A leucine sits in a loop near the end of the target chain, and the starting nanobody cups it with side chains from its framework and its CDR loops. The target is a CARD domain-containing protein from the fish Oryzias melastigma, possibly just one domain of it. All structures and binding outcomes here are computed, and none is measured.

Target: FSAQNLREIRPKFIENVSDPTLKKLLLKLRQCEVITSNEEEKVRAPELKSERARILFDTVKNKGEKASSILMKSLQEEDEFCFDNLMLGIDQ

Starting nanobody: QVQLVESGGGSVQAGGSLRLSCAASGYTLSGYQVAWFRQAPGKGDERVAVINWNSGTTNYADSVKGRFTISQDNAKNTVYLQMNSLKPEDTALYYCASQDVSGENFGEINWGQGTQVTVSS

The predicted pose of the binder on its target:
């Protein structure tokens, strides 16, 4: 996933990802060692789901395109409906 | 080299129909989402329809629901947009894009160049 594509996905991901899906993504990303235990704690700390989603997305994005592709593949596996609505959702 | 090429645009009277084609070459659309966009003069781009090639799942913009149908032809590696009950407001440059959603180039987007549709009253 390119930086431009991720920029367009970011607000839609934060707004639309469900809390159960977010928890599953955290488990998968820890299992794949994309995020550290310290990073997982930071993602889990806020009370607001939108802040947890924001921190997760930005943490993974800052690790590069391979990490971002693992996040998006994990989203597809855990919530195909959410994933499908993010793809080619570019409003340009 | 990979390409998406649109065809089937033209001029038509209001109430008429057109079918647009989006043909991929250099790759198979298996594992892709394919969408049709349009850009009207002085407006931003609008996604009008999308299809997931593997699942067949479709989605439409409210402005075209019931009038436009997106479909696929596996043998021709082609996506179609059937446009019925055309209105002058449908006048735009129509273009397609594909995004890899299951393959080795996961997330990569290929853009078409577009085909013009003009609907006159």
């Amino acid at each position: 996933f390119s930086a431009q594509n991720l920029r367009e996905i970011r607000p839609k991901f934060i707004e639309n990802v469900s809390d159960p899906t977010l928890k599953k993504l955290l488990l998968k990303l820890r299992q794949c060692e994309v995020i550290t235990s310290n990073e997982e704690e930071k993602v889990r700390a806020p009370e607001l789901k939108s802040e947890r989603a924001r921190i997760l997305f930005d943490t993974v994005k800052n690790k590069g395109e391979k990490a971002s592709s693992i996040l998006m593949k994990s989203l597809q596996e855990e919530d195909e409906f959410c994933f499908d609505n993010l793809m080619l959702g570019i409003d340009q | 080299q990979v390409q998406l090429v649109e065809s089937g645009g033209g001029s038509v009277q209001a109430g008429g129909s057109l079918r647009l084609s989006c043909a991929a070459s250099g790759y198979t659309l298996s594992g892709y989402q394919v969408a049709w966009f349009r850009q009207a003069p002085g407006k931003g781009d609008e996604r009008v329809a999308v299809i997931n090639w593997n699942s067949g799942t479709t989605n439409y913009a409210d402005s075209v629901k019931g009038r436009f149908t997106i479909s696929q032809d596996n043998a021709k590696n082609t996506v179609y947009l059937q446009m019925n009950s055309l209105k002058p407001e449908d006048t735009a440059l129509y273009y397609c894009a594909s995004q890899d959603v299951s393959g080795e180039n996961f997330g990569e987007i290929n853009w078409g160049q577009g085909t013009q549709v003009t609907v006159s009253s």

Residues are numbered sequentially along each chain, without an antibody numbering scheme. The leucine is the target's L88. Each trial makes one or more swaps in the baseline, the best binder so far, and is compared with it.

## Trial 1: Positions 33 and 101

Q33I in CDR1 and V101L in CDR3 together come out far ahead in the prediction. The binder's Q33 hydrogen-bonds to the backbone of target D84, whereas I33 rests against target D84, M87 and L88. L101 keeps valine's contacts: a backbone hydrogen bond to target Q76 and packing with F83 and M87. Binder N52 also gains a hydrogen bond to target D84. Better cover of a greasy patch may explain the gain, though neither swap can claim it alone. Both enter the baseline.

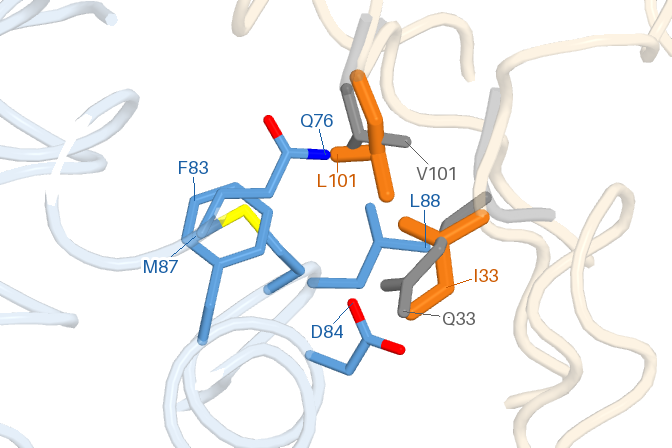
Q33I and V101L beside target Q76, F83, D84, M87 and L88, with old side chains gray, new ones orange and target residues blue. These views use one predicted model apiece and draw its polar contacts as dashes; a bond that most other predictions lack is treated as absent in the text.

## Trial 2: Positions 34 and 106

With V34I in CDR1 and F106R in CDR3, the prediction puts the binder far behind. Residue 34 only grazes target L88 either way. Binder F106, however, nestles among target F1, S69, M72, K73 and F83, and arginine abandons them for a backbone hydrogen bond with S2 and a salt bridge with E65. Hydrogen bonds to target N5 and Q76 vanish, while others form to E80 and N85. Losing the ring is the likelier cause, though the swaps are not separated.

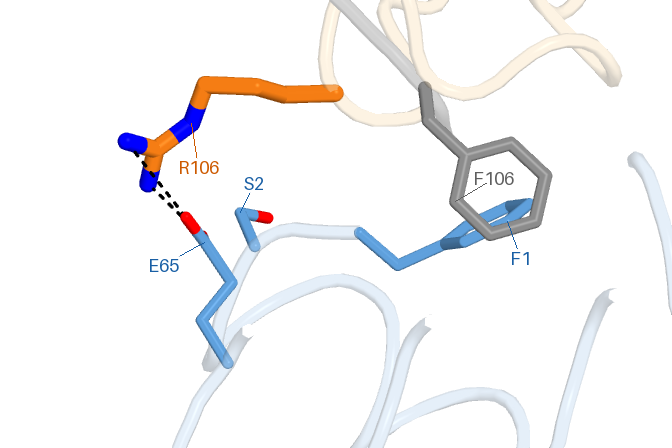
F106R near target F1, S2 and E65, with the old binder laid onto the new pose.

## Trial 3: Position 101

L101R comes out far behind in the prediction. The binder's leucine lies against target F83 and M87, while the arginine variant has no reliable docking arrangement. A charged group probably suits that nonpolar surface poorly.

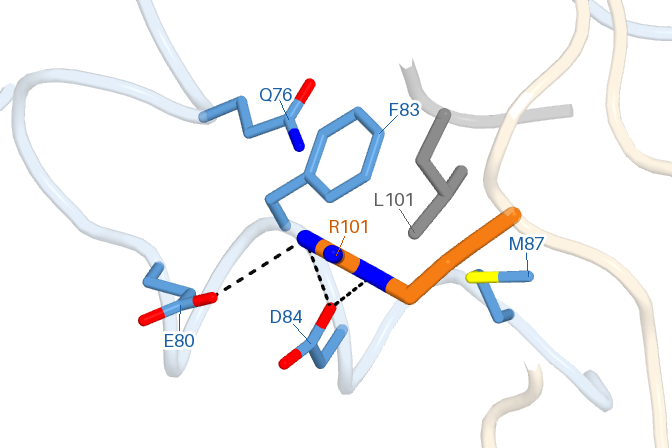
L101R with target Q76, E80, F83, D84 and M87.

## Trial 4: Position 52

The prediction places N52R, in CDR2, behind the baseline. Binder N52 touches and hydrogen-bonds to target D84. Arginine forms salt bridges with target E80 and D84 and a hydrogen bond to Q76, so the contacts alone don't explain the loss. Exposed salt bridges often gain little, since their charges already interact well with water.

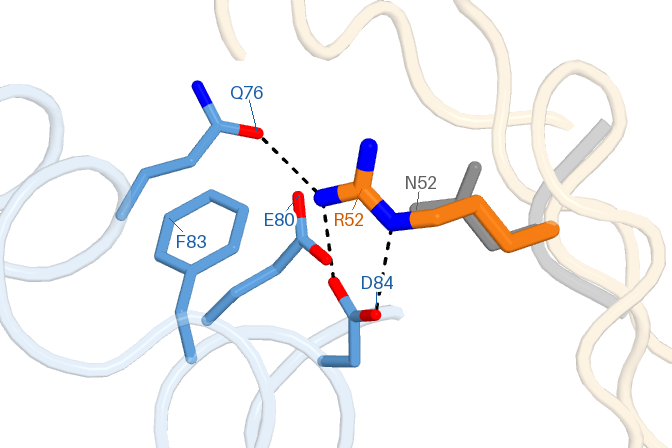
N52R among target Q76, E80, F83 and D84.

## Trial 5: Positions 55 and 107

Pairing S55V in CDR2 with G107P in CDR3 leaves the design far behind in the prediction. Binder S55 has no lasting contact with the target, and G107 only brushes target F1 and N5. Yet the variant finds no dependable pose, which hints at an effect on loop shape.

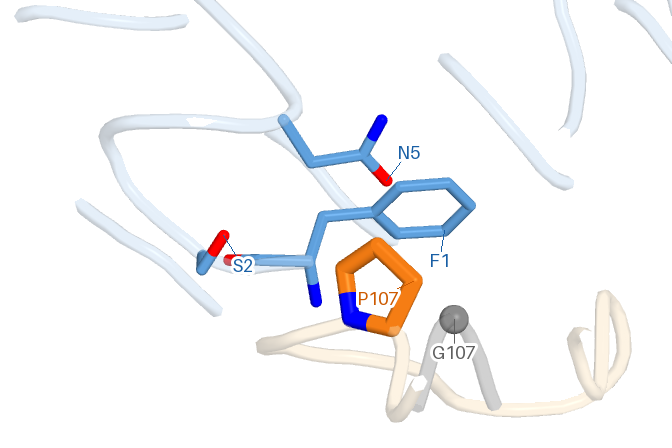
G107P near target F1, S2 and N5, with the variant laid onto the earlier design's pose.

## Trial 6: Position 107

G107P by itself also comes out far behind in the prediction. Proline makes no steady contact. Binder Q99 loses its hold on target N5 and M87, and L101 its hydrogen bond to target Q76, despite new contacts around target E80, F81 and N85. Glycine may allow CDR3 a backbone shape that proline forbids. This swap could account for the previous trial without any help from S55V.

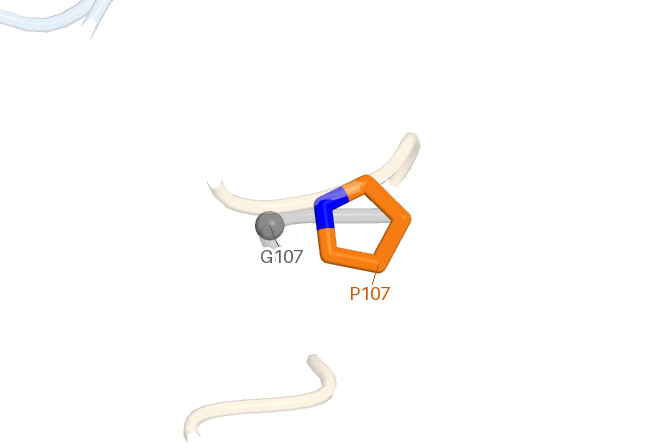
G107P, with the old binder laid onto the new pose and no target residue close enough to draw.

## Trial 7: Positions 33 and 55

I33T with S55D lands far behind in the prediction. No trustworthy pose emerges. Threonine puts a smaller, polar group where binder I33 covers target D84, M87 and L88, and aspartate adds negative charge near the target's acidic E80. Either could be responsible.

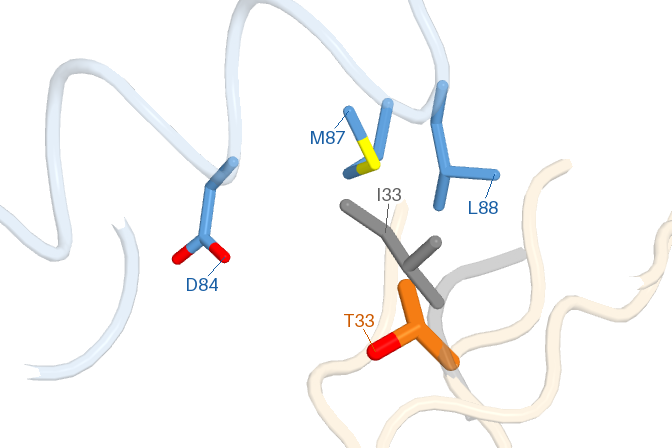
I33T beside target D84, M87 and L88.

## Trial 8: Position 99

Q99E, in CDR3, comes out far behind in the prediction. Binder Q99 lies against target M87 and L88 and hydrogen-bonds to N5 and the L88 backbone. With glutamate, the pose is uncertain. The shape is nearly the same, but glutamate is charged and lacks the amide's hydrogen bond donor, which this partly greasy spot probably needs.

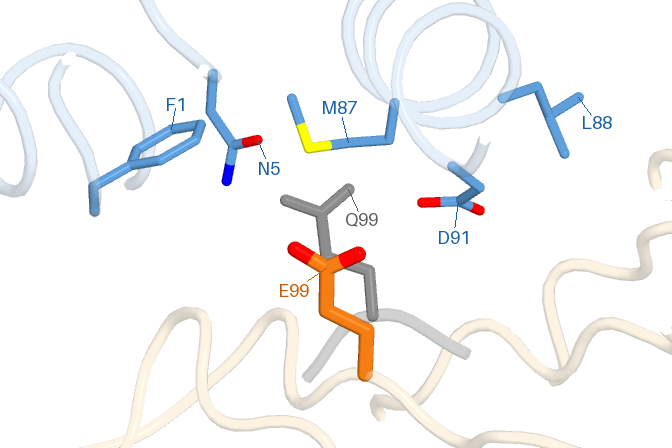
Q99E with target F1, N5, M87, L88 and D91.

## Trial 9: Position 33

The swap I33V drops the binder far behind in the prediction. Valine, one carbon shorter, still meets target M87 and L88 but no longer reaches D84. Binder Q99 also loses target M87, and L101 its hydrogen bond to target Q76. Being hydrophobic seems insufficient here without isoleucine's reach.

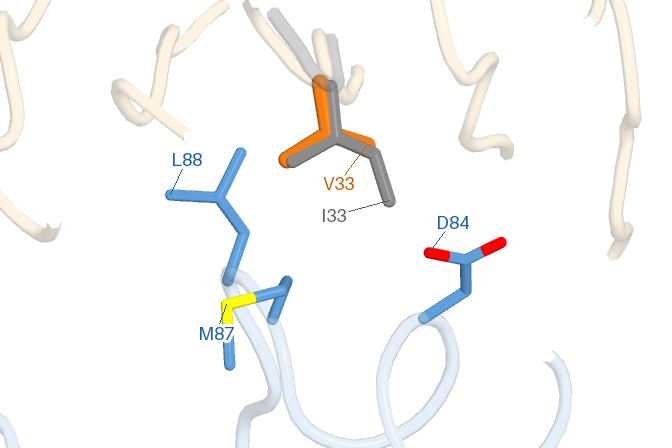
I33V against target D84, M87 and L88.

## Trial 10: Position 55

For S55Q, the predicted result is behind the baseline. Glutamine reaches target E80 with a hydrogen bond, where serine has no stable partner. Meanwhile binder I33 loses contact with target D84, and R47 loses its hydrogen bond to the backbone of target M87. The new bond at the edge may come at the expense of the central fit.

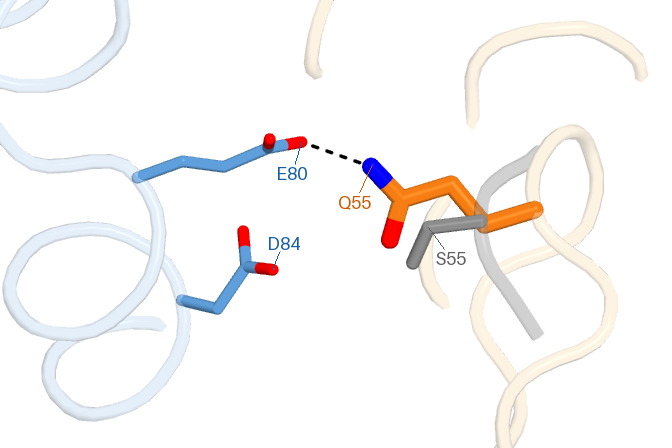
S55Q near target E80 and D84.

## Trial 11: Position 106

F106S comes out far behind in the prediction. Serine merely skims target F1, S2 and N5, leaving the ring's pocket around M72, K73 and F83 empty. As in trial 2, hydrogen bonds to target N5 and Q76 give way to ones with E80 and N85. The ring appears to anchor CDR3.

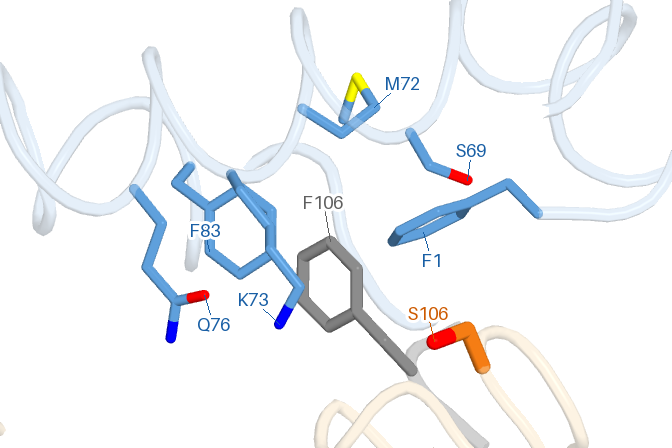
F106S with target F1, S69, M72, K73, Q76 and F83.

## Trial 12: Positions 52 and 107

Together, N52L and G107M fall far behind in the prediction. The complex has no convincing pose. Leucine cannot reproduce binder N52's hydrogen bond to target D84, and methionine replaces the flexible glycine beside the anchoring ring. The trial cannot tell these possible costs apart.

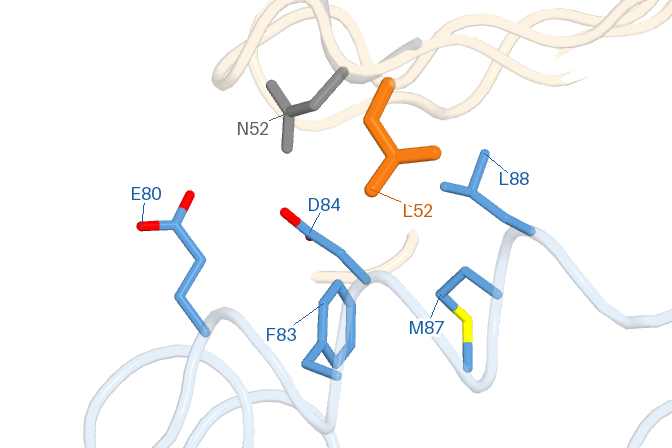
N52L with target E80, F83, D84, M87 and L88.

## Trial 13: Position 106

F106Y comes out ahead in the prediction. Tyrosine keeps the ring's contacts with target F1, S69, M72, K73 and F83. It adds hydrogen bonds to target Q76 and the backbone of M72 and K73, plus a backbone-to-backbone bond with F1. The pocket seems to welcome a ring whose hydroxyl can find polar partners. Y106 joins the baseline.

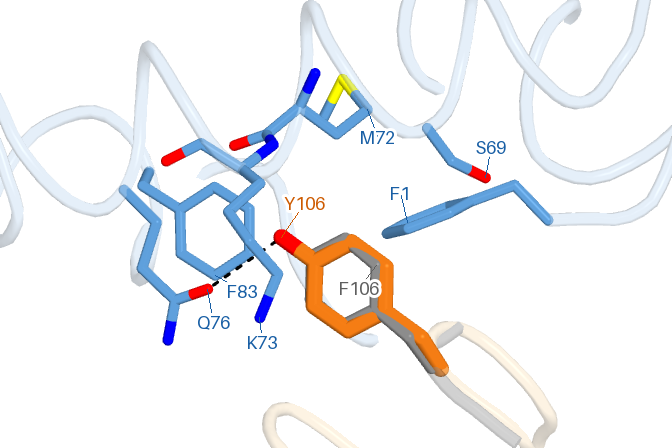
F106Y among target F1, S69, M72, K73, Q76 and F83.

## Trial 14: Position 99

Q99E, now made alongside Y106, again sits far behind in the prediction. Glutamine's links to target N5, M87 and L88 give way to an unresolved pose. The tyrosine evidently cannot compensate for a charge in place of the amide.

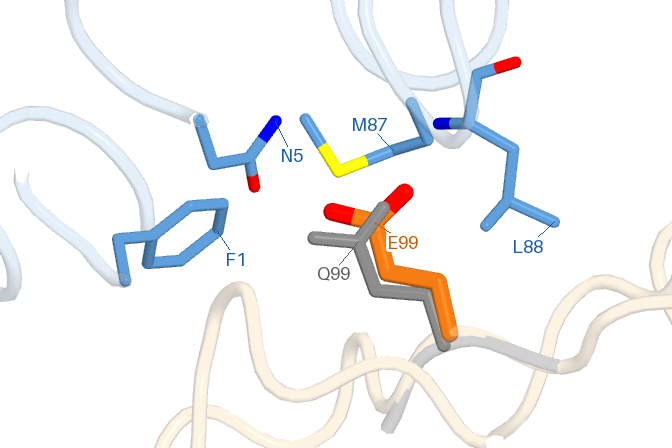
Q99E near target F1, N5, M87 and L88, with the variant laid onto the earlier design's pose.

## Trial 15: Position 59

With N59F in CDR2, the design moves ahead in the prediction. Asparagine hardly meets target F81 and N85, while phenylalanine settles against both and against D84. Binder T57 now touches target F81 too, and R47 hydrogen-bonds to the side chain and backbone of target N85. The ring probably covers an aromatic patch that was underused. F59 is carried into the baseline.

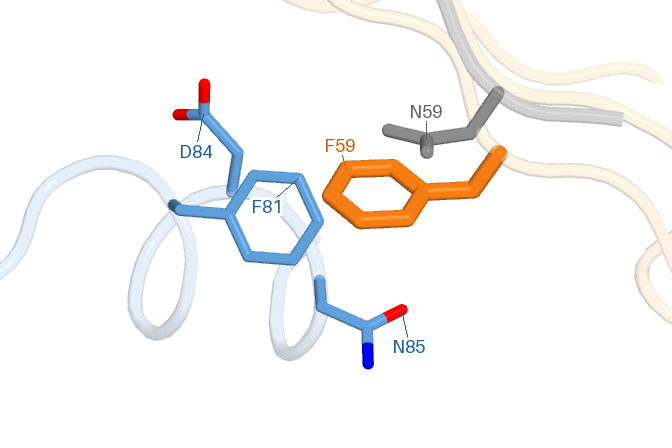
N59F against target F81, D84 and N85.

## Trial 16: Position 52

N52T comes out far behind in the prediction. The hydrogen bond to target D84 disappears and the pose shifts. Target L88 leaves binder A35 and F37 for V50, T52, T57 and F59, and binder I33 loses target D84. Asparagine's particular reach to D84 may help keep the two proteins in register.

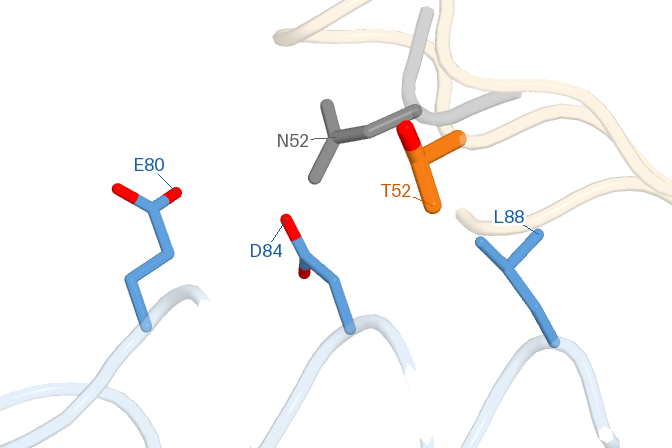
N52T with target E80, D84 and L88.

## Trial 17: Positions 33 and 101

The prediction has I33H with L101F far behind the baseline. Histidine hydrogen-bonds to target D84 and touches F83 and M87, but gives up L88. Phenylalanine keeps target F83 and M87 and adds F1, but loses the backbone hydrogen bond to Q76. Binder Q99 also lets go of target N5, and T57 of target F81. The rings may crowd this region, though neither can be blamed individually.

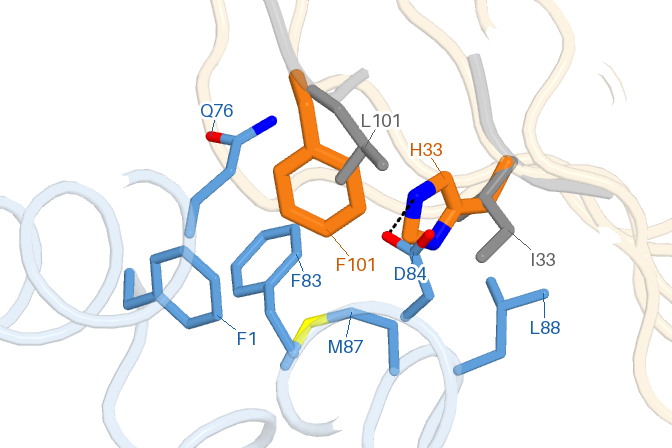
I33H and L101F with target F1, Q76, F83, D84, M87 and L88.

## Trial 18: Position 106

Y106S comes out far behind in the prediction. Serine only brushes target F1, surrendering tyrosine's packing and hydrogen bonds around M72, K73, Q76 and F83. Binder A97 gains contact with target L88, but Q99 loses its bond to target N5. A hydroxyl apparently helps here only with a ring to carry it into the pocket.

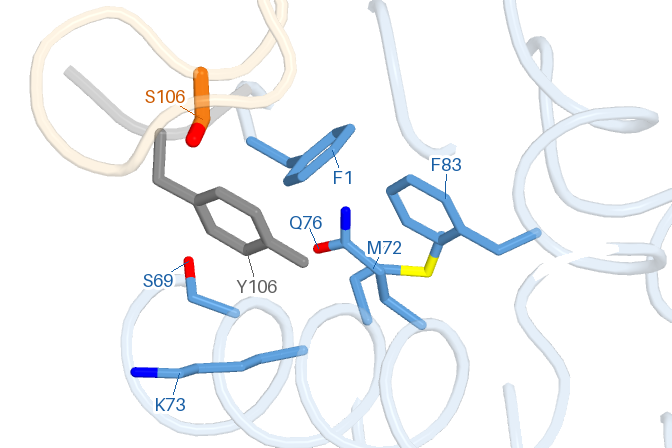
Y106S with target F1, S69, M72, K73, Q76 and F83.

## What this target wants

The best design is the baseline from trial 15, carrying Q33I, N59F, V101L and F106Y. It comes out far ahead of the start in the prediction, with a confidently modelled interface.

Final nanobody: QVQLVESGGGSVQAGGSLRLSCAASGYTLSGYIVAWFRQAPGKGDERVAVINWNSGTTFYADSVKGRFTISQDNAKNTVYLQMNSLKPEDTALYYCASQDLSGENYGEINWGQGTQVTVSS

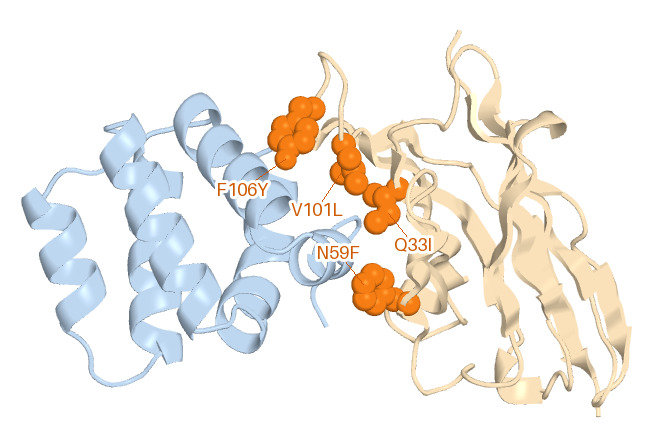
The whole final complex, with the target pale blue, the binder pale orange and side chains that differ from the start as orange spheres.

The predictions favor nonpolar cover for the target's F83, M87 and L88. Binder I33 and L101, introduced together, supply it, while A35, F37 and I109 surround L88. They also favor two aromatic rings on the binder: tyrosine at 106, filling the pocket of target F1, M72, K73 and F83 and bonding to Q76, and phenylalanine at 59, against target F81.

The preferred polar contacts come from neutral amides, with binder N52 bonding to target D84 and Q99 to target N5 and the L88 backbone. Binder R47 adds hydrogen bonds to target N85 and M87, though it is never varied.

On the binder, the predictions argue against charge at 52, 99 or 101, a shorter side chain at 33, proline in place of G107, and losing the ring at 106. New salt bridges or hydrogen bonds to target E80 never accompany a predicted gain, so the design to aim for keeps L88 enclosed, both rings seated and both amides in place.